# Mutational analysis of a nanobody against a phage tail terminator family protein

The target was a phage tail terminator family protein from *Clostridioides mangenotii*.

Target sequence: MINRLIDGISIRLNELFGDDYNIYTETVEQGFKEPCFFIKSLDPSKTQYPNKQSLREYLFDVMYFPESNDTNSEINSVTEDLFEGLEVIELLNGDLKQGIGMHAETVDDKLHFIVNYNVIVRKIEQYENMEALEIYQNIKE

Starting nanobody, numbered sequentially along the chain: QVQLVESGGGLVQAGGSLRLSCAASGSVPGIASRGWYRQAPGKQRELVAAIYGSTRIKYADSVKGRFTLSRDNAKNTVYLQMNSLKPEDTAVYYCNVEHFGDYWGQGTQVTVSS

Modelled complex:
């Protein structure tokens, strides 16, 4: 799930900002080419419900590394675009995921855009051989 | 679902001007990337001009200073003002919207005679 969400965020960022903005998911030895984004998965969480459902919360830091000398104005513009643009992402399988809990913080002239994508997982039990199968997620508002 | 209707193409003499319009039907958020591509016979489709997000505009080097992209959000329409036209600007011009995939207009012919 984490890697699928990263792919969905990456595709969405490319749509929003175009090919002049590189998108990194791993560090590189030569450093990043600015302007760029770096997508970092933060500590995911799970809340178990009594009905064999669980809420999985996937938290991301979408970092923006500006190039311009007027970084405050550029960061503000990117922040506004991310608030609207990451409200919904589409996974490669066509599933839509709603971003929630969005906030932004600037540290050392870099934008940290925090977004959560929640997934409801319903577990179907198999009684043969004591196996459990993981079930697909739904979009949650 | 987005449908794009292009207008304003035609035949013009070198040094002349045209204004292309692309009206979108359906809901297109202001954040959706919008612009113009062109394809000349025997060539690849190329970016002419696009607006990304709310404020960023990119032009192809070959059209900088001659073409101006603008947007009217109230009419859900994007315009391409083409000035100082050259025979090499002759192409089919396509409107594009990027919002969870690409949406394309049918294209409008621009022909610049010498």
């Amino acid at each position: 799930m984490i890697n699928r969400l990263i792919d969905g965020i990456s595709i969405r960022l490319n749509e929003l900002f175009g090919d002049d903005y590189n998108i990194y998911t791993e560090t590189v030895e030569q450093g990043f080419k600015e302007p760029c984004f770096f997508i970092k998965s933060l500590d995911p969480s799970k809340t178990q419900y009594p009905n064999k459902q669980s809420l999985r919360e996937y938290l991301f830091d979408v970092m923006y590394f500006p190039e311009s000398n007027d970084t405050n104005s550029e960061i503000n513009s990117v922040t506004e675009d991310l608030f609207e643009g990451l409200e919904v992402i589409e996974l490669l399988n066509g599933d839509l995921k709603q971003g929630i809990g969005m906030h932004a913080e600037t540290v050392d002239d870099k934008l940290h855009f925090i977004v959560n994508y929640n997934v409801i997982v319903r577990k179907i039990e198999q009684y043969e051989n004591m196996e459990a199968l993981e079930i697909y997620q739904n979009i949650k508002e | 679902q987005v449908q794009l209707v292009e207008s304003g193409g035609g035949l013009v003499q070198a040094g002349g001007s045209l204004r292309l319009s692309c009206a979108a039907s359906g809901s297109v958020p202001g954040i959706a990337s919008r612009g113009w591509y062109r394809q000349a016979p025997g060539k690849q489709r190329e970016l002419v001009a696009a607006i990304y997000g709310s404020t960023r505009i990119k032009y192809a080097d070959s059209v900088k200073g001659r073409f101006t992209l603008s947007r009217d959000n109230a009419k859900n329409t994007v315009y391409l003002q083409m000035n100082s036209l050259k025979p090499e600007d002759t192409a089919v011009y396509y409107c594009n919207v990027e919002h969870f995939g690409d949406y394309w207009g049918q294209g409008t012919q621009v022909t610049v005679s010498s």

All structures and binding effects described here were predicted by computation, and none was measured.

## CDR1, CDR2 and CDR3 at the target surface

The first mutant was Ala32Phe/Ser33Asn/Arg34Met/Glu98Lys. In the binder's CDR1, Ala32 and Arg34 had no stable contacts and Ser33 hydrogen-bonded to the backbone of target Glu15, a residue that Glu98 in CDR3 only grazed. The mutations seemed to enhance predicted affinity, and this mutant became the baseline for further mutation and comparison. Phe32 packed against target Leu16, Asp81 and Glu84, taking over the Leu16 and Asp81 contacts from binder Ile31. Asn33 kept the backbone bond and touched target Leu16, Lys98 rested against target Glu15, and Met34 remained uninvolved. Added nonpolar packing and a charge reversal beside a glutamate may both have helped, but their effects were not separated.

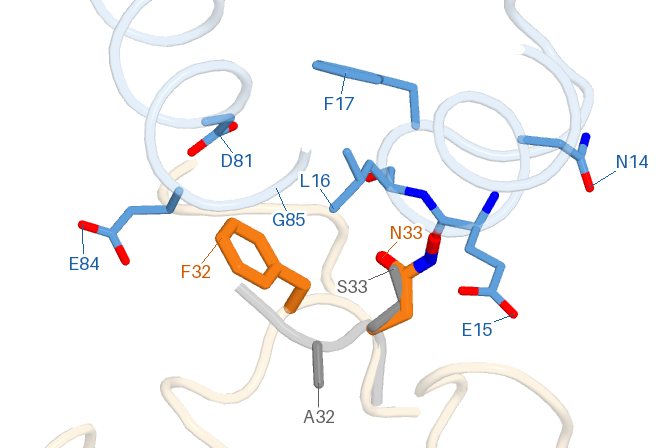
Ser33Asn and Ala32Phe near target Glu15, Leu16, Asp81 and Glu84, with old side chains gray, new ones orange and target residues blue. Each close-up shows one of several predicted models, with close polar atoms joined by dashes; only those that persist from model to model count as bonds in the text.

Gly53Asn/Thr55Ala altered CDR2, where Gly53 lightly touched target Leu16 and Asp81 and Thr55 hydrogen-bonded to target Ser77. Once the pair was introduced, the nanobody became a far weaker predicted binder, and the baseline was kept. The complex could not be modelled reliably. Position 53 may have lacked room for a side chain, although neither mutation was tested alone.

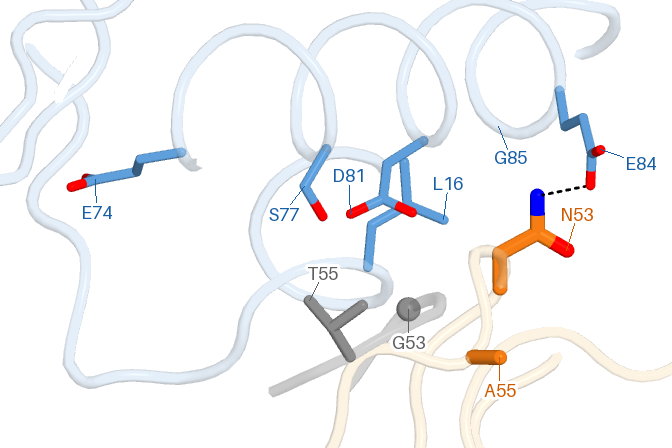
Gly53Asn/Thr55Ala with target Leu16, Ser77 and Asp81.

Thr55Ser removed a methyl group from the residue bonded to target Ser77. Its computed effect was to leave binding about as it was, and Thr55 was retained. Ser55 only brushed that serine, while binder Ile31 regained target Asp81 and Asn33 bonded to the backbone of target Leu16. The bond from position 55 was probably minor or readily offset.

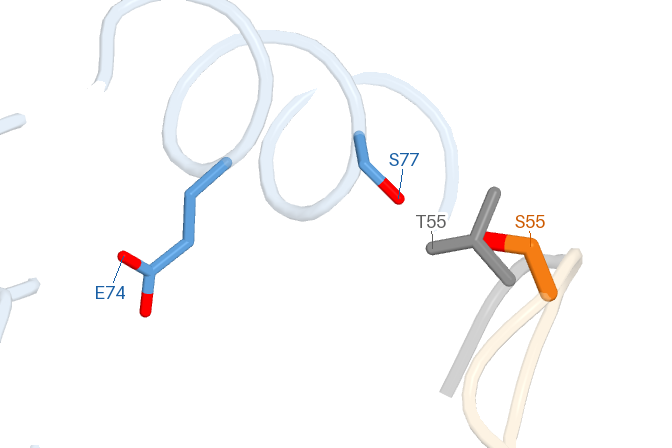
Thr55Ser with target Glu74 and Ser77.

Ser54Phe/Phe100Ala changed CDR2 and CDR3 together. Ser54 had hydrogen-bonded to target Asp81 through backbone and side chain. Phe100 had lain against target Arg12, Val88, Ile89 and Glu90, with its backbone bonded to target Glu15. Scored against the target, the mutant showed a large predicted loss in affinity and was dropped. No dependable binding mode emerged. The lost hydroxyl, added bulk at 54 or reduced packing at 100 could each have contributed.

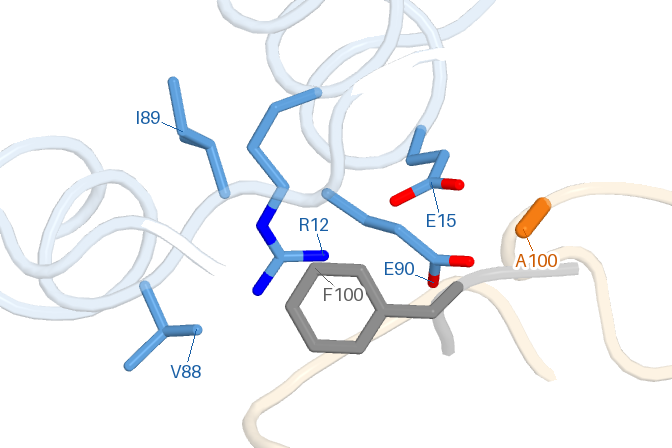
Phe100Ala with target Arg12, Glu15, Val88, Ile89 and Glu90.

## CDR1 along the target helices

Pro29Ser/Gly30Arg replaced residues that had no lasting contact with the target. Adding these mutations was expected to make binding tighter, and both joined the baseline. Arg30 formed a salt bridge with target Glu84, while Ser29 made no persistent contact. The new charge pair was the likeliest explanation, although replacing proline and glycine could also have reshaped the loop.

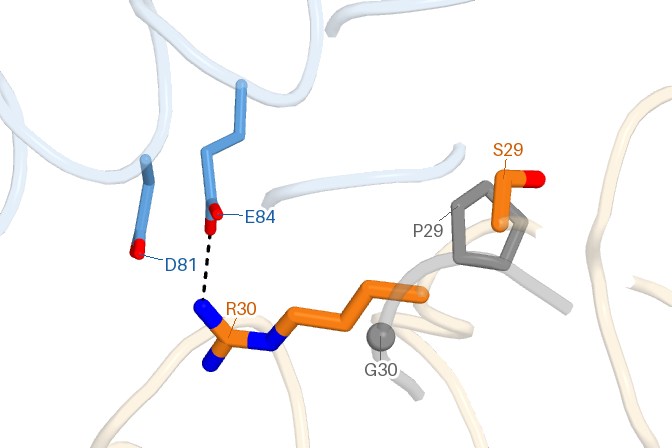
Pro29Ser/Gly30Arg with target Asp81 and Glu84.

Phe32Trp enlarged the ring that now lay against target Leu16, Asp81, Glu84 and Gly85. The mutation seemed to diminish predicted affinity, so Phe32 stayed. Trp32 touched the same residues, and the contacts alone did not explain the loss. The larger indole may have fitted the surface less well.

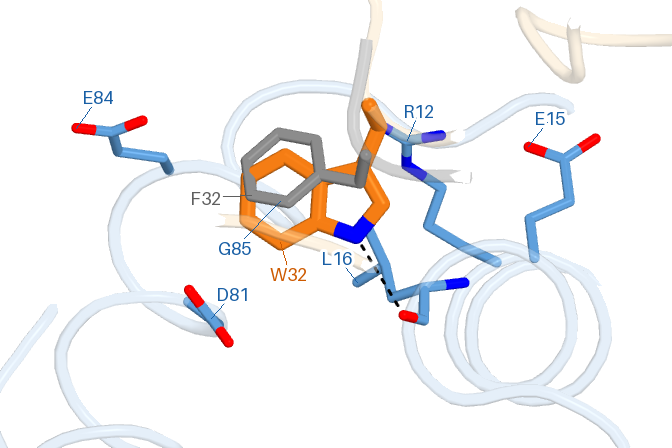
Phe32Trp with target Leu16, Asp81, Glu84 and Gly85.

Asn33Asp placed a carboxylate where an amide had bonded to the backbone of target Glu15. With it, the nanobody became a weaker binder in the prediction, and Asn33 was kept. Asp33 instead packed against target Leu16 and bonded to its backbone. Aspartate cannot donate a side-chain hydrogen bond, and its charge probably suited this acidic neighbourhood poorly.

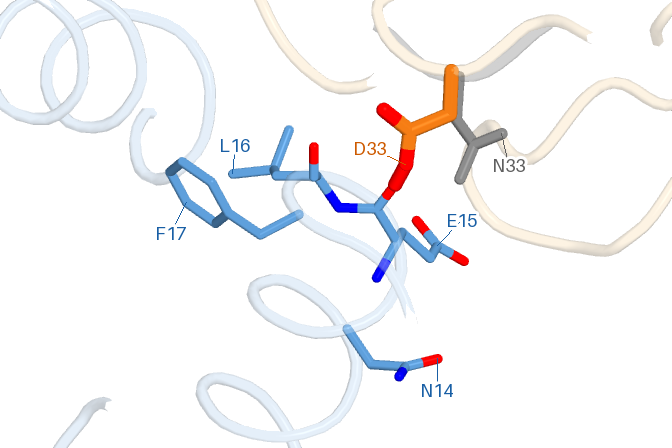
Asn33Asp with target Asn14, Glu15, Leu16 and Phe17.

## CDR3 and CDR1 around target Glu15

Phe100Ser removed the ring that covered target Arg12, Val88, Ile89 and Glu90. Its predicted effect on binding was to weaken it greatly, and it was not carried forward. Ser100 kept the backbone bond to target Glu15 and added a hydrogen bond to target Glu90, while binder Gly101 lost its bond to Glu15. The new polar contact apparently could not replace nonpolar packing.

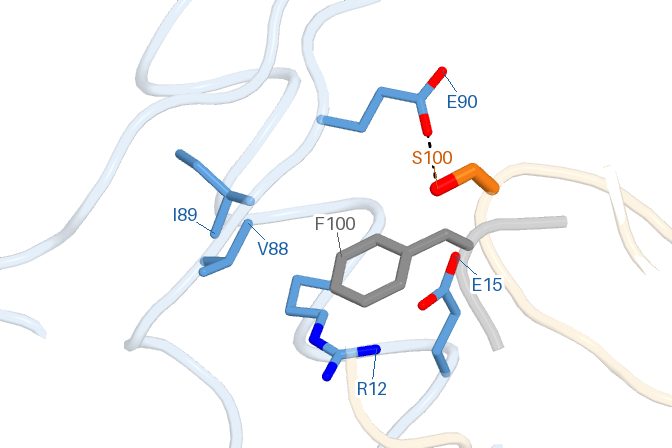
Phe100Ser with target Arg12, Glu15, Val88 and Glu90.

Phe100Leu exchanged the same ring for a branched aliphatic side chain. Evaluated against the target, this mutant showed a predicted gain in affinity and became the baseline. Leu100 packed against target Ile11 and Glu90 and preserved the backbone bond to Glu15. Elsewhere, Phe32 reached target Arg12, Asn33 settled against target Glu15, and Arg56 hydrogen-bonded to target Ser77. The Gly101 bond was lost here too, so it was unlikely to explain the serine result. Position 100 appeared to need hydrophobic bulk, with leucine perhaps letting the loops seat better.

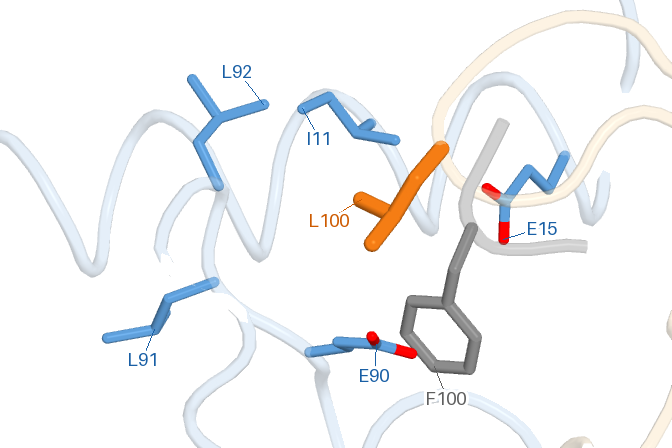
Phe100Leu with target Ile11, Glu15 and Glu90, the old binder overlaid on the new pose.

Asn33Asp was then made in this baseline, where Asn33 both packed against target Glu15 and bonded to its backbone. Adding it was expected to make binding far weaker, and it was again discarded. This time no reliable complex was obtained. The result was consistent with a penalty for negative charge here, though its greater size was unexplained.

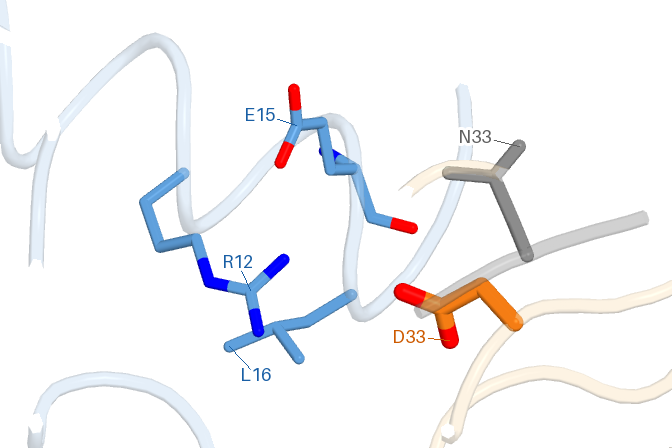
Asn33Asp with target Arg12, Glu15 and Leu16.

## CDR2 and the acidic patch

Arg30Asn/Ser54Lys/Arg56Leu/His99Tyr spanned all three loops. Arg30 had paired with target Glu84, Ser54 had bonded to target Asp81, and His99 to target Glu90. Arg56 had packed against target Phe17, hydrogen-bonded to Ser77 and formed a salt bridge with Asp81. The combination seemed to diminish predicted affinity sharply, leaving the baseline unchanged. The mutant could not be placed on the target with confidence. Removing so many partners of acidic residues was a plausible cause, but no single mutation could be blamed.

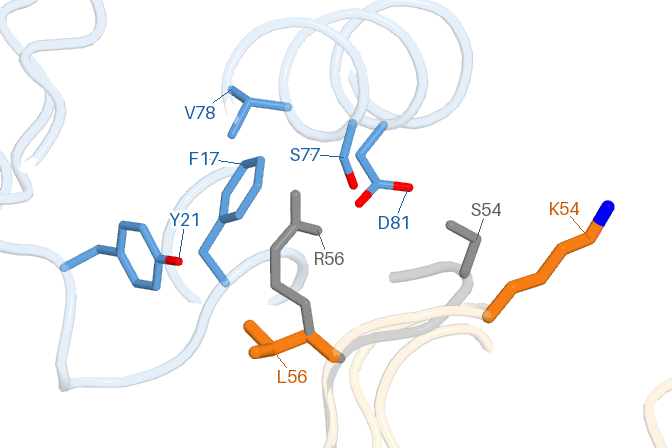
Arg56Leu and Ser54Lys with target Phe17, Tyr21, Ser77 and Asp81.

Tyr52Arg replaced a ring that rested on target Phe17 and Gly18, where a helix gave way to a loop. Once it was introduced, the nanobody became a much weaker predicted binder, and Tyr52 was retained. Arg52 touched the same residues, but the binder shifted. Lys98 gained contact with target Glu15 and Leu100 with target Arg12 and Val88, whereas Phe32 left target Arg12, and Arg56 and His99 lost their hydrogen bonds. The flat ring may have helped set the binder's orientation.

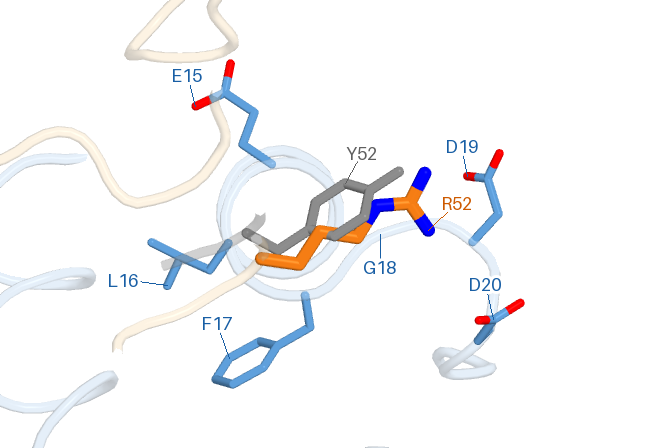
Tyr52Arg with target Phe17, Gly18 and Asp20.

Tyr52Thr/Thr55Val shortened the same tyrosine and removed the hydroxyl of Thr55, which by now only grazed target Ser77. The modelled effect was to weaken binding substantially, and neither mutation was kept. Thr52 touched target Phe17 and bonded to its backbone, while Val55 stayed peripheral. The binder again moved: Arg56 traded target Phe17 and Ser77 for Tyr21, and Phe32 traded target Arg12 for Asp81. This fitted a positioning role for Tyr52, although Val55 may have contributed.

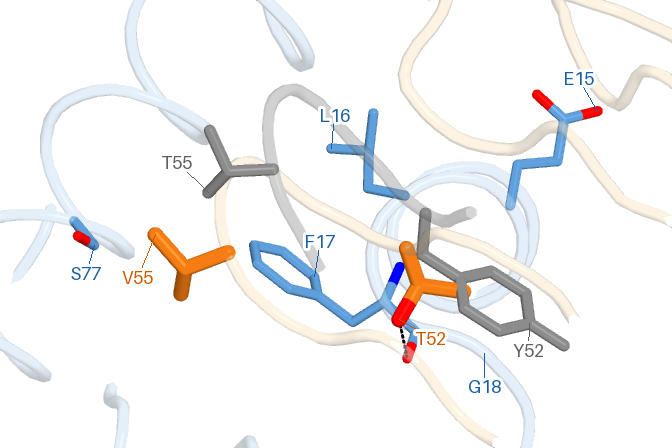
Tyr52Thr/Thr55Val with target Phe17, Gly18 and Ser77.

Arg56Phe put a neutral ring in place of the side chain that linked target Phe17, Ser77 and Asp81. Scored against the target, it gave a large predicted loss in affinity and was set aside. No trustworthy pose was found. Phenylalanine could supply neither the salt bridge nor the hydrogen bond, suggesting that packing alone was insufficient here.

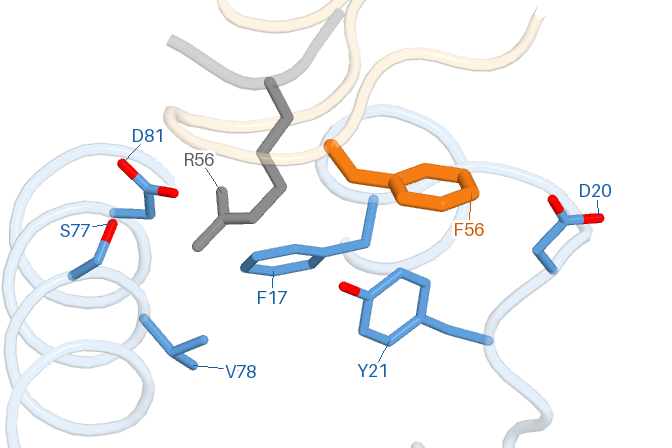
Arg56Phe with target Phe17, Tyr21, Ser77 and Asp81.

## CDR1 around target Glu84

Arg30Tyr replaced the salt-bridge partner of target Glu84. Adding it was expected to make binding much weaker, so Arg30 remained. Tyr30 packed against the glutamate but could not balance its charge. Binder Tyr52, Thr55 and Lys98 gained contacts, while Asn33 lost its packing and Arg56 and His99 lost hydrogen bonds. This single mutation supported the inference that positive charge mattered at position 30.

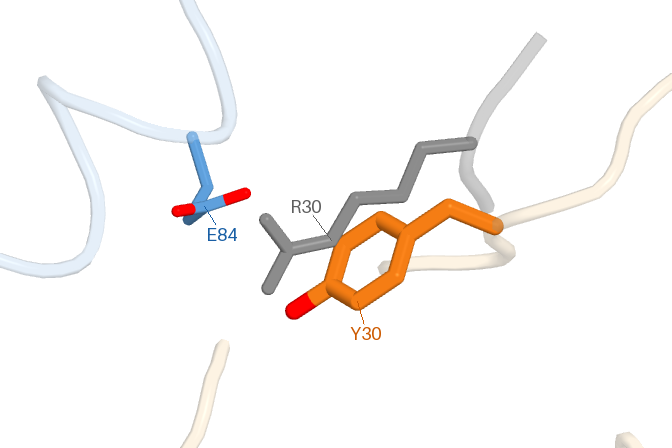
Arg30Tyr with target Glu84, the old binder overlaid on the new pose.

Ser29Gln lengthened a residue that only skimmed target Glu90. It seemed to diminish predicted affinity greatly and was not adopted. Gln29 made marginal contact with target Val88 instead, a change too small to explain the loss.

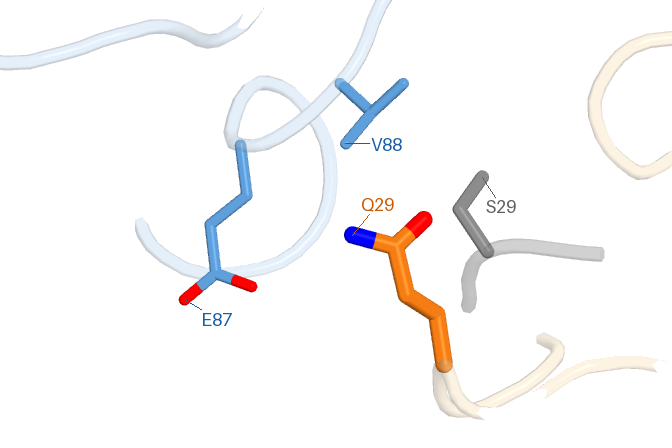
Ser29Gln with target Glu87 and Val88, the old binder overlaid on the new pose.

Arg30Thr/Phe32Asp replaced both the arginine paired with target Glu84 and the ring lying against target Arg12, Leu16, Glu84 and Gly85. With these mutations, the nanobody became a far weaker binder in the model, and the baseline stood. Thr30 scarcely reached the glutamate, and Asp32 formed a salt bridge with target Arg12. The binder shifted, gaining contacts through Ser29, Ile31 and Ser54 but losing the Asn33 packing and the polar contacts of Arg56. The new salt bridge apparently could not offset the lost packing and a more negative loop facing an acidic surface.

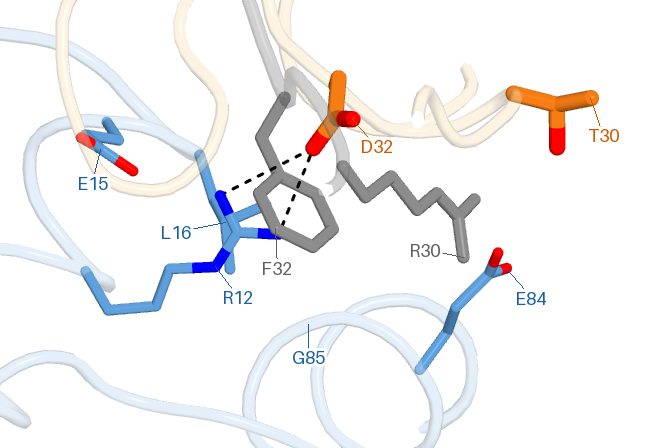
Arg30Thr/Phe32Asp with target Arg12, Leu16, Glu84 and Gly85.

Arg30Ser/Asn33Arg changed the residues that engaged target Glu84 and Glu15, respectively. Its predicted effect was to weaken binding severely, and it was not retained. Ser30 hardly touched target Glu84. Arg33 still packed against target Glu15 but bonded to the backbone of Asn14 instead. Binder Gly53 lost its backbone bond with target Leu16, Phe32 left target Arg12, and Arg56 left target Ser77. Because net charge was unchanged, the placement of the arginine probably mattered more than the loop's overall charge.

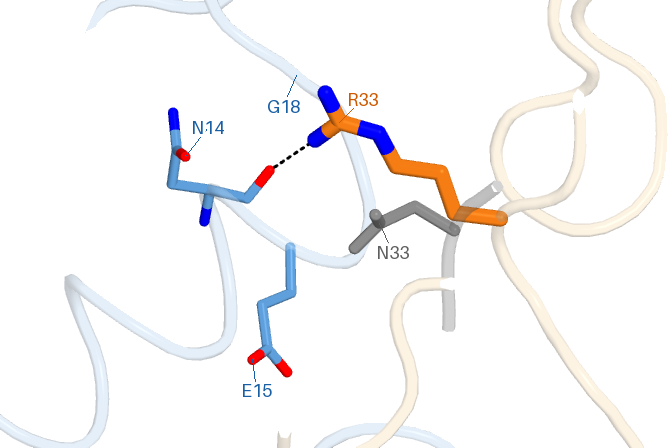
Asn33Arg with target Asn14, Glu15 and Gly18.

## The whole interface

The best design was the baseline established by Phe100Leu. It carried Pro29Ser/Gly30Arg/Ala32Phe/Ser33Asn/Arg34Met/Glu98Lys/Phe100Leu, had a confidently modelled interface, and was predicted to bind far better than the starting nanobody.

Final sequence: QVQLVESGGGLVQAGGSLRLSCAASGSVSRIFNMGWYRQAPGKQRELVAAIYGSTRIKYADSVKGRFTLSRDNAKNTVYLQMNSLKPEDTAVYYCNVKHLGDYWGQGTQVTVSS

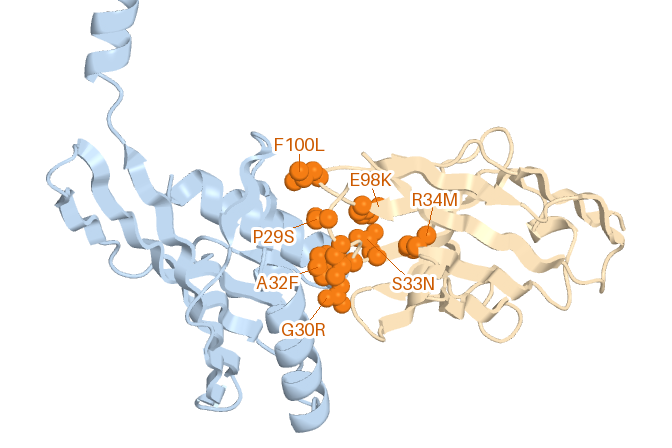
The final complex, with the target pale blue, the binder pale orange and side chains that differ from the start as orange spheres.

The predictions favored a binder that met the target's acidic residues with well-placed basic or hydrogen-bonding side chains. These were Arg30 for target Glu84, Arg56 for target Asp81 and Ser77, and neutral Asn33 for the backbone of target Glu15. Between them, the predictions favored closely sized packing residues: phenylalanine over tryptophan at 32 against target Leu16, tyrosine at 52 against target Phe17 and Gly18, and leucine over phenylalanine at 100 against target Ile11 and Glu90.

Binder Gly53, Ser54 and His99 hydrogen-bonded to target Leu16, Asp81 and Glu90, respectively, but were changed only in combinations. Lys58, paired with target Asp20, was never varied, and position 55 tolerated serine. The predictions disfavored aspartate at 33 and probably at 32, loss of arginine at 30 or 56, loss of the ring at 52, a small polar residue at 100, and glutamine at 29.